Engineer: The target is an HTH luxR-type domain-containing protein from Hafnia paralvei, possibly just one domain of it: MKKTTNLSYALSICAIEHKLSATELKIISFIANGVSLTEVSRITQRSIKTLSTHKRSAYVKIGVESDVGFIHYLYAINFILNEESPST

The starting design is a 94-residue minibinder: SEEEMREIVEKLLRKQKRIEQRFNEKLMKVLAEAPDDDDEDEEEEEEFFEALKGIVKDYRKAMRELRKEIREFAKKYGKGFLELFREMMEEANQ

Predicted starting complex, target first:
């Protein structure tokens, strides 16, 4: 998926519907863009342990169990939220 | 004519891109202003959610208006307009 707006919109809906904290949204946004927790740790200056705790908390709220599950969830929600493209 | 349809589709796709860019810019601002875990305050979290909901609402409204405009052109130009829009949108997304 090359269009970052659709991903950002899906992440925003996810955060609203599942009441993710701002920190949780920031962290899963990195994950959705393919950034490893090691790299997120460098960027945010937070420990990998703290980041992992926030990721797990977000995933519990969303109802997914893995990064792969989270990515599948985002693709599914993005498909639904497009309301069948403006051309339909 | 097909040339007229392509010019209109290009204009509509540019409008779509501007709506998307504005949403991304506003989201980045909301995240930059959002509270850290270390300073969790119920009022600050409420402000975060209200800001996030606001930019989502604005985005949805802008896209509804764009969709209405697309439908009006589809009625005017008939069959093929929506198909051309989809094709050109797919090309732009590559």
């Amino acid at each position: 998926m090359k269009k970052t707006t659709n991903l950002s919109y899906a992440l925003s809906i996810c955060a609203i519907e599942h009441k993710l904290s701002a920190t949780e949204l920031k962290i899963i946004s990195f994950i959705a863009n393919g950034v490893s927790l090691t790299e997120v740790s460098r960027i945010t200056q937070r420990s990998i342990k703290t980041l992992s705790t926030h990721k797990r908390s977000a995933y519990v709220k969303i109802g997914v169990e893995s990064d792969v599950g989270f990515i599948h969830y985002l693709y599914a929600i993005n498909f639904i939220l497009n309301e069948e493209s403006p051309s339909t | 004519s097909e040339e007229e349809m392509r010019e209109i589709v290009e204009k509509l796709l540019r409008k779509q891109k501007r709506i998307e860019q504005r949403f991304n810019e506003k989201l980045m601002k909301v995240l930059a202003e959002a509270p850290d875990d270390d300073d969790e305050d119920e009022e600050e979290e409420e402000e975060f959610f209200e800001a996030l909901k606001g930019i989502v609402k604005d985005y949805r409204k802008a896209m509804r208006e764009l969709r209405k405009e697309i439908r009006e052109f589809a009625k005017k130009y008939g069959k093929g307009f929506l198909e051309l829009f989809r094709e050109m949108m797919e090309e732009a997304n590559q």

Where do they meet?

Analyst: Binder helices 1 and 2 cover a mostly helical surface. F23 and L27 rest on target S8, L52 and V56 on target I16, and L31 and F48 share target L25. F49 lies against target K19 and L20, while an acidic binder loop reaches target T23, R46 and H54. All structures and outcomes here come from a predictive model, not an assay.

Engineer: Take residues as the binder's unless we say target. What does F48->L + R86->K + N93->K do?

Analyst: Predicted binding is much weaker, so the start remains the running best. F48 spans target S21, A22 and L25, whereas leucine reaches only the alanine. K86 also loses the arginine's hydrogen bond to target S87. The patch may need a broad ring to cover it, though the mutations are not separated.

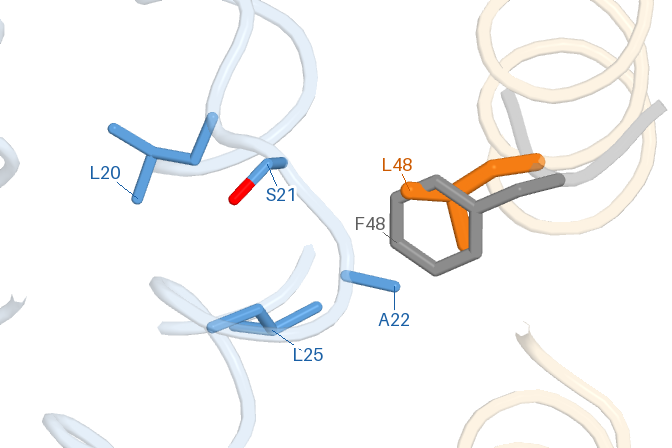
F48->L beside target S21, A22 and L25, with the old side chain gray, the new one orange and target residues blue. In every panel, a dashed line is a polar contact in that particular model; some don't hold up in repeat predictions, and the text doesn't count them.

Engineer: How about D38->Q + F49->M + L52->N?

Analyst: This mutant ranks lower. N52 forms hydrogen bonds to target S12 but puts a polar amide against target I16, which may be a poor trade for leucine. M49 shifts from target L20 toward target I16, and Q38 has no lasting contact.

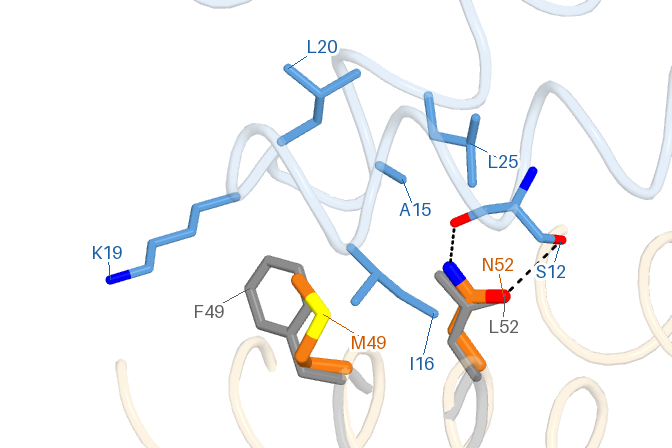
L52->N and F49->M with target S12, I16, K19 and L20.

Engineer: And E45->Q + F48->Q + F85->D?

Analyst: It is less likely to bind, by the model. Q45 gains hydrogen bonds to target T23 and the backbone of target A22, but Q48 gives up target S21 and L25, as leucine does. That again suggests the ring matters. Position 85 has no steady partner either way.

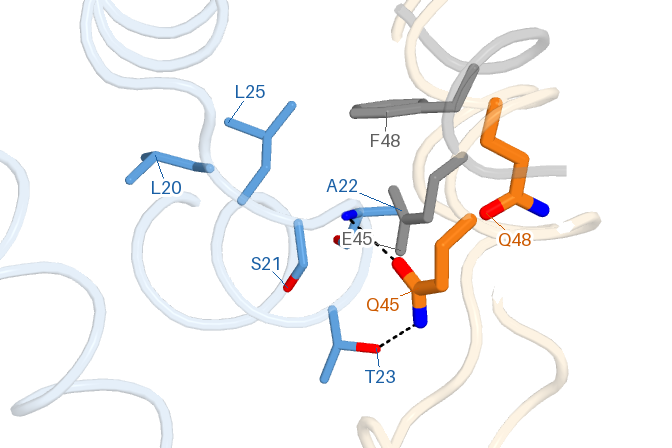
F48->Q and E45->Q with target S21, A22, T23 and L25.

Engineer: What happens with E20->N + D37->S + F85->T?

Analyst: Predicted binding is essentially unchanged. S37 loses the aspartate's hydrogen bonds to target T23 and H54, while N20 exchanges contact with target T5 for a hydrogen bond to target N6. Either those loop bonds contribute little or the changes offset each other.

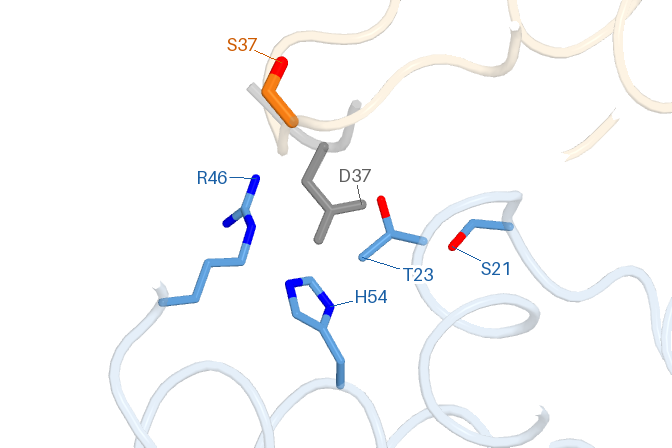
D37->S with target T23, R46 and H54.

Engineer: What about L31->F + E45->R + Y59->V?

Analyst: It ranks far lower, and the model cannot place the binder reliably, so there are no new contacts to read. Phenylalanine might crowd the spot L31 fills against target L25 and K26, and valine might fall short of target T5 and Y9, which Y59 covers.

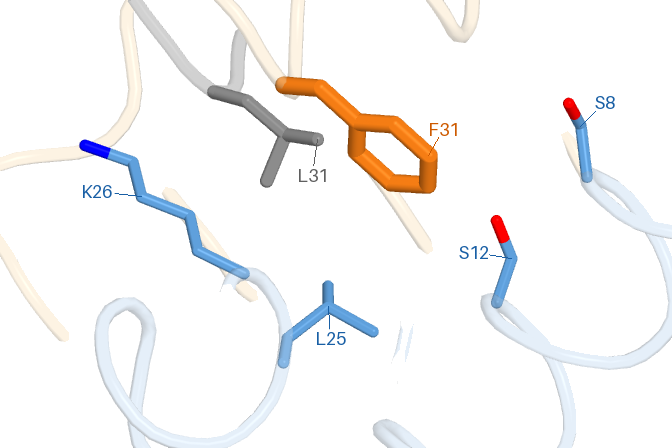
L31->F with target L25 and K26.

Engineer: How does Q16->R + F49->Q + L82->E fare?

Analyst: Predicted binding is stronger, and all three mutations enter the running best. Where F49 lies against target K19 and L20, glutamine hydrogen-bonds to the backbone of target A15 and L20. An amide plausibly suits those available backbone groups. Neither R16 nor E82 holds a steady contact, making Q49 the likeliest contributor, though it is not isolated.

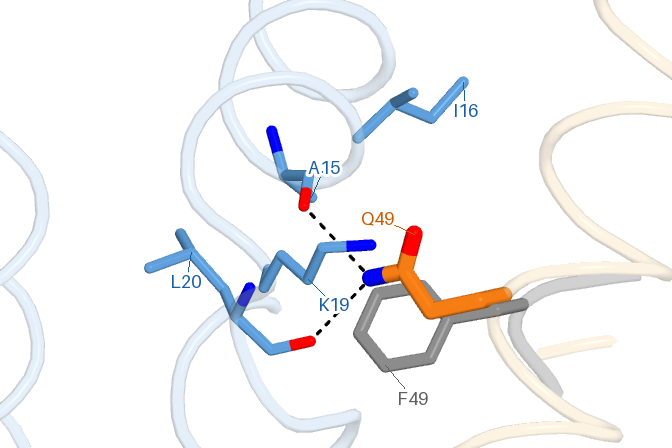
F49->Q with target A15, K19 and L20.

Engineer: From there, what does L31->G + E40->S + Q49->E do?

Analyst: It is predicted to destabilize the complex greatly. Glycine has no side chain to lay against target L25 and K26, and may loosen helix 1. E49 gains a salt bridge to target K19 but loses the backbone hydrogen bonds, as expected of a carboxylate that cannot donate them. Position 40 has little contact to lose.

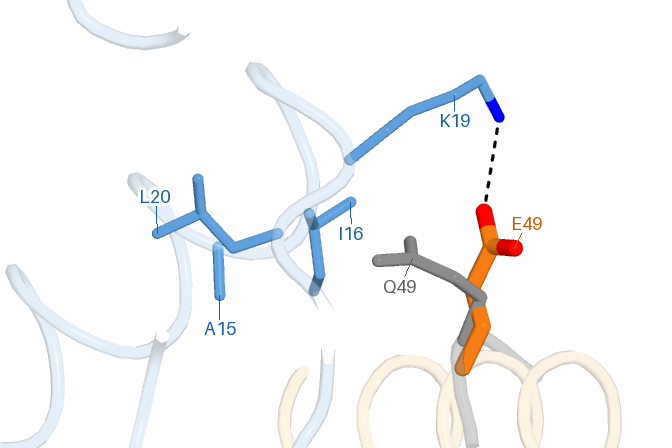
Q49->E with target A15, K19 and L20.

Engineer: And L31->D + V56->A + R67->Q?

Analyst: By the model, this mutant is far less likely to bind, and no dependable arrangement emerges. Aspartate presumably brings an unwelcome charge beside target L25, while alanine would cover less of target Y9, I13 and I16 than V56 does.

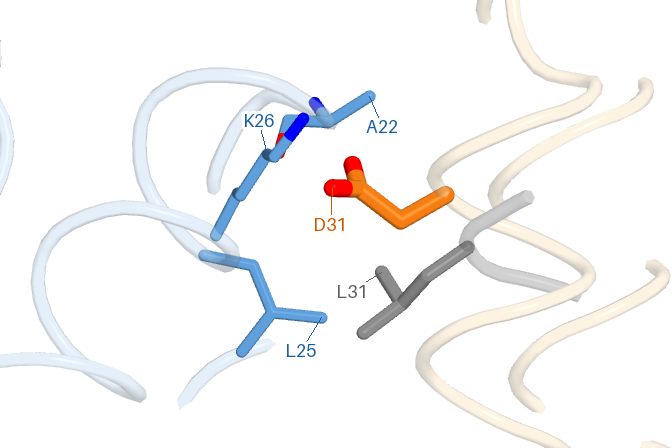
L31->D with target A22, L25 and K26.

Engineer: What comes of E20->N + Q49->W + E91->Y?

Analyst: Predicted binding is reduced. Tryptophan spreads over target A15, I16, K19 and L20 without glutamine's backbone hydrogen bonds, and D38 loses a salt bridge to target R46. N20 meets target T5, and Y91 has no steady partner. At position 49, polar fit seems to count for more than bulk.

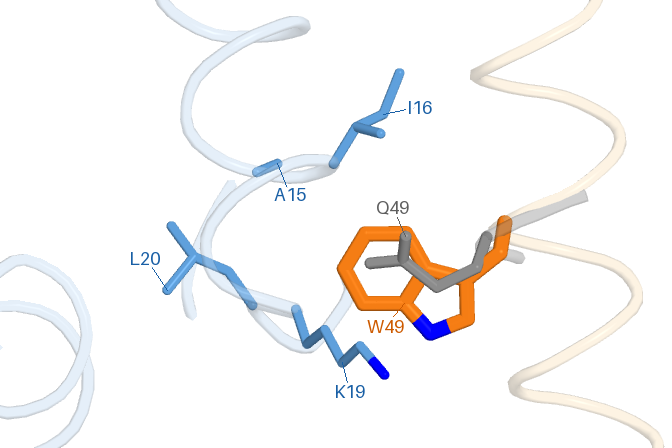
Q49->W with target A15, I16, K19 and L20.

Engineer: How about D37->M + F48->Y + V56->I?

Analyst: It ranks about level with the running best, which stays. Tyrosine preserves the contacts of F48, consistent with a preference for a ring. M37 settles against target T23, I27, T44, R46 and L51, and I56 shifts onto target S12 and I13. Losses elsewhere, including the D36 salt bridge to target R46, may cancel any gain.

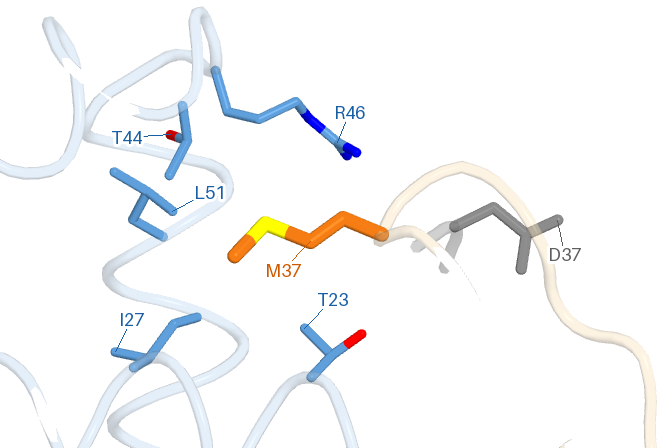
D37->M with target T23, I27, T44, R46 and L51.

Engineer: What does L31->M + R67->N + R71->L do?

Analyst: It leaves predicted binding about unchanged and is not kept. Methionine still lies against target L25 and K26, so a flexible hydrophobic chain appears able to replace leucine. N67 only grazes target P86, and L71 gives up a marginal contact.

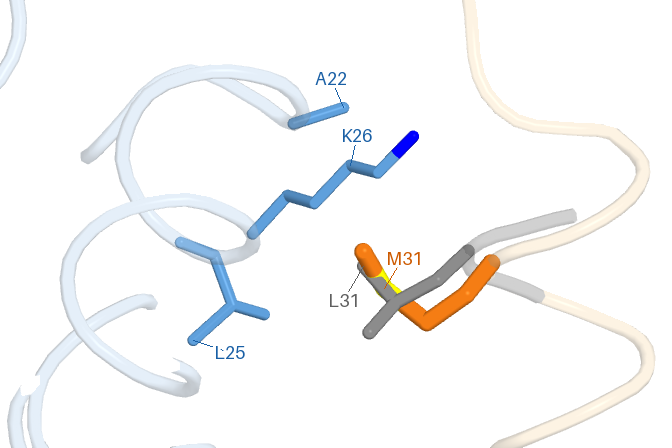
L31->M with target A22, L25 and K26.

Engineer: And D38->T + R67->K + N93->W?

Analyst: The model finds it about as likely to bind, so the running best holds. T38 drops the aspartate's links to target R46 and H54, but D37 picks up a salt bridge to that arginine, perhaps compensating. K67 stays on target P86, and W93 merely brushes the target's N-terminus.

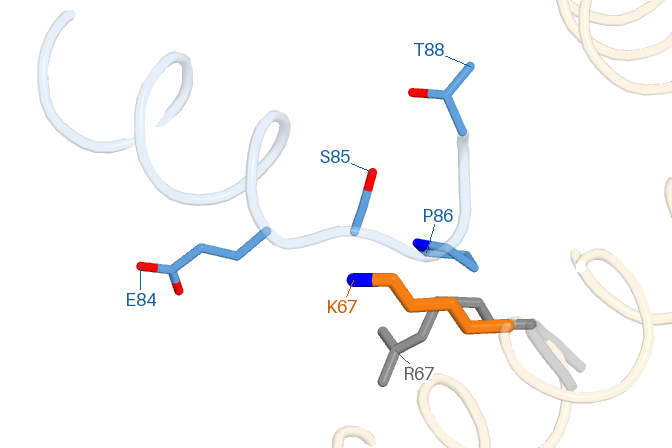
R67->K with target S85 and P86.

Engineer: What about K53->R + E91->W + N93->R?

Analyst: Its rank is about the same, and nothing carries forward. R53 rests on target I16 as lysine does, probably through the hydrocarbon stretch both have. W91 finds no steady partner, and R93 leaves target K2 for a faint contact with target N82.

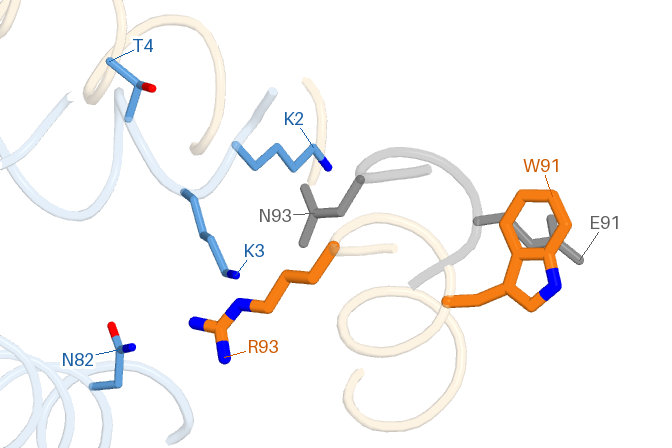
N93->R and E91->W with target K2 and N82.

Engineer: How does F23->I + L31->V + Q49->E fare?

Analyst: Predicted binding is sharply reduced. I23 loses nearly all of the ring's contact with target S8 and Y9, and E49 has no lasting contact at all. V31 still meets target L25 and K26, so the damage may lie more with the other two mutations.

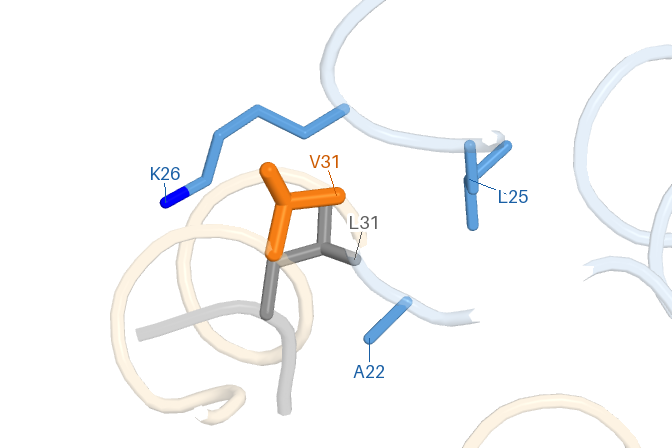
L31->V with target A22, L25 and K26.

Engineer: What happens with F23->W + R67->Y + N93->E?

Analyst: It is predicted neither to stabilize nor to destabilize the complex appreciably, so the running best stands. W23 covers target Y9 and S12 and hydrogen-bonds to target S8, while N24 loses its own bond to that serine. A larger aromatic seems acceptable here. Y67 lies on target P86 and S87, and E93 hardly reaches target K2.

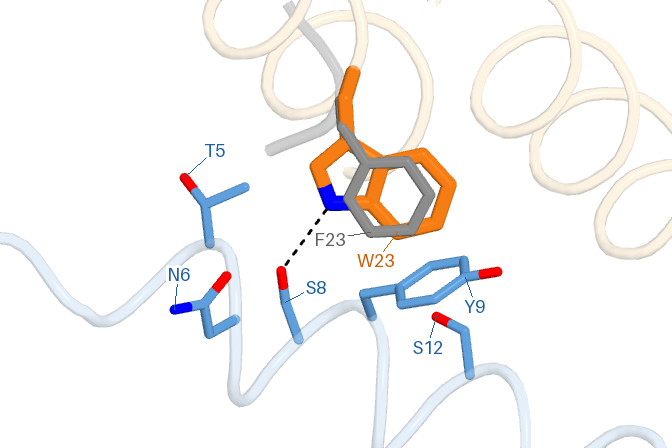
F23->W with target S8, Y9 and S12.

Engineer: And E20->R + K53->R + R64->A?

Analyst: Predicted binding is improved, making this mutant the running best. The mutated residues explain little directly: R20 only skims target N6 and T88, R53 stays on target I16, and position 64 has no steady contact. However, R16 now rests on target T88 and hydrogen-bonds to its backbone, and F23 extends to target S12, so the benefit may be indirect.

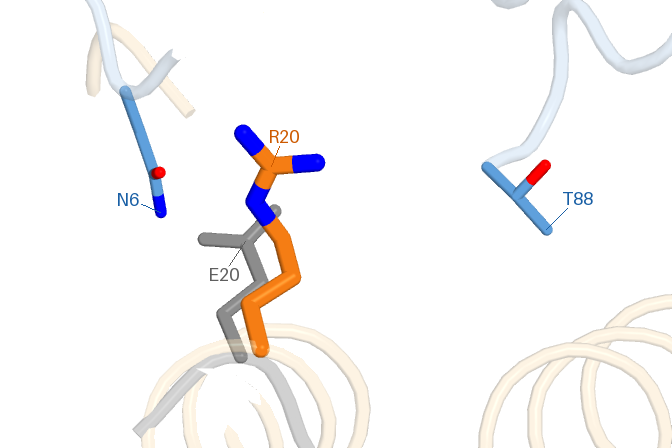
E20->R with target N6 and T88.

Engineer: What does L27->I + D36->N + E40->N do?

Analyst: This one ranks lower and is set aside. Neutral N36 loses the aspartate's salt bridges to target K26 and R46, and I27 eases away from target S8. With N40 also removing a charge, the loop may be less attracted to that basic patch, although looser packing around target S12 could contribute too.

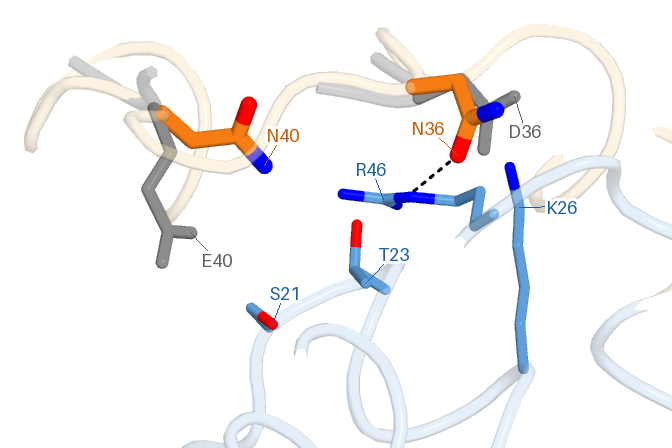
D36->N and E40->N with target S21, T23, K26 and R46.

Engineer: Which design is best overall?

Analyst: The start with Q16->R + E20->R + F49->Q + K53->R + R64->A + L82->E. It ranks higher than the starting design, and its interface is confidently predicted: SEEEMREIVEKLLRKRKRIRQRFNEKLMKVLAEAPDDDDEDEEEEEEFQEALRGIVKDYRKAMAELRKEIREFAKKYGKGFEELFREMMEEANQ

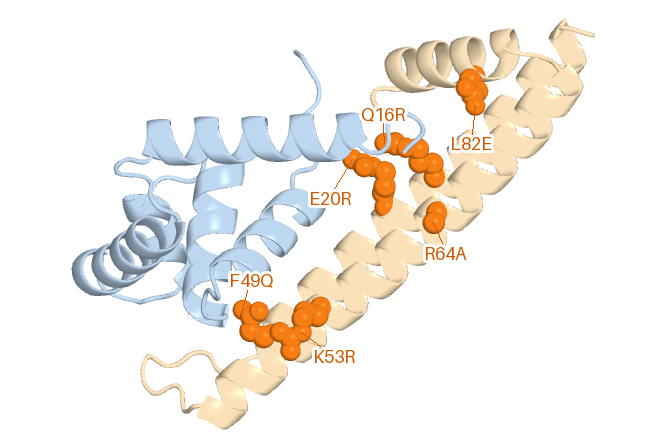
The final complex, with the target pale blue, the binder pale orange and side chains that differ from the start as orange spheres.

Engineer: So what does this target want from a binder?

Analyst: Every mutant combines mutations, so single-position preferences are inferences. The predictions favor a hydrophobic center: an aromatic at 23 over target S8, Y9 and S12, leucine or methionine at 31 against target L25 and K26, and phenylalanine or tyrosine at 48 across target S21, A22 and L25. Leucine at 52 and valine or isoleucine at 56 complete the cover along the helix bearing target S12, I13 and I16.

Around that center, they favor glutamine at 49 to bond with the backbone of target A15 and L20, and an acidic loop, including D36, near target K26 and R46. Positions 37, 67 and 93 accept varied side chains.

Predicted binding is weaker in mutants that remove the ring at 23 or 48, put glycine, valine, aspartate or phenylalanine at 31, replace Q49 with glutamate or tryptophan, make 52 polar, or neutralize 36 and 40 together, so those are the changes to avoid.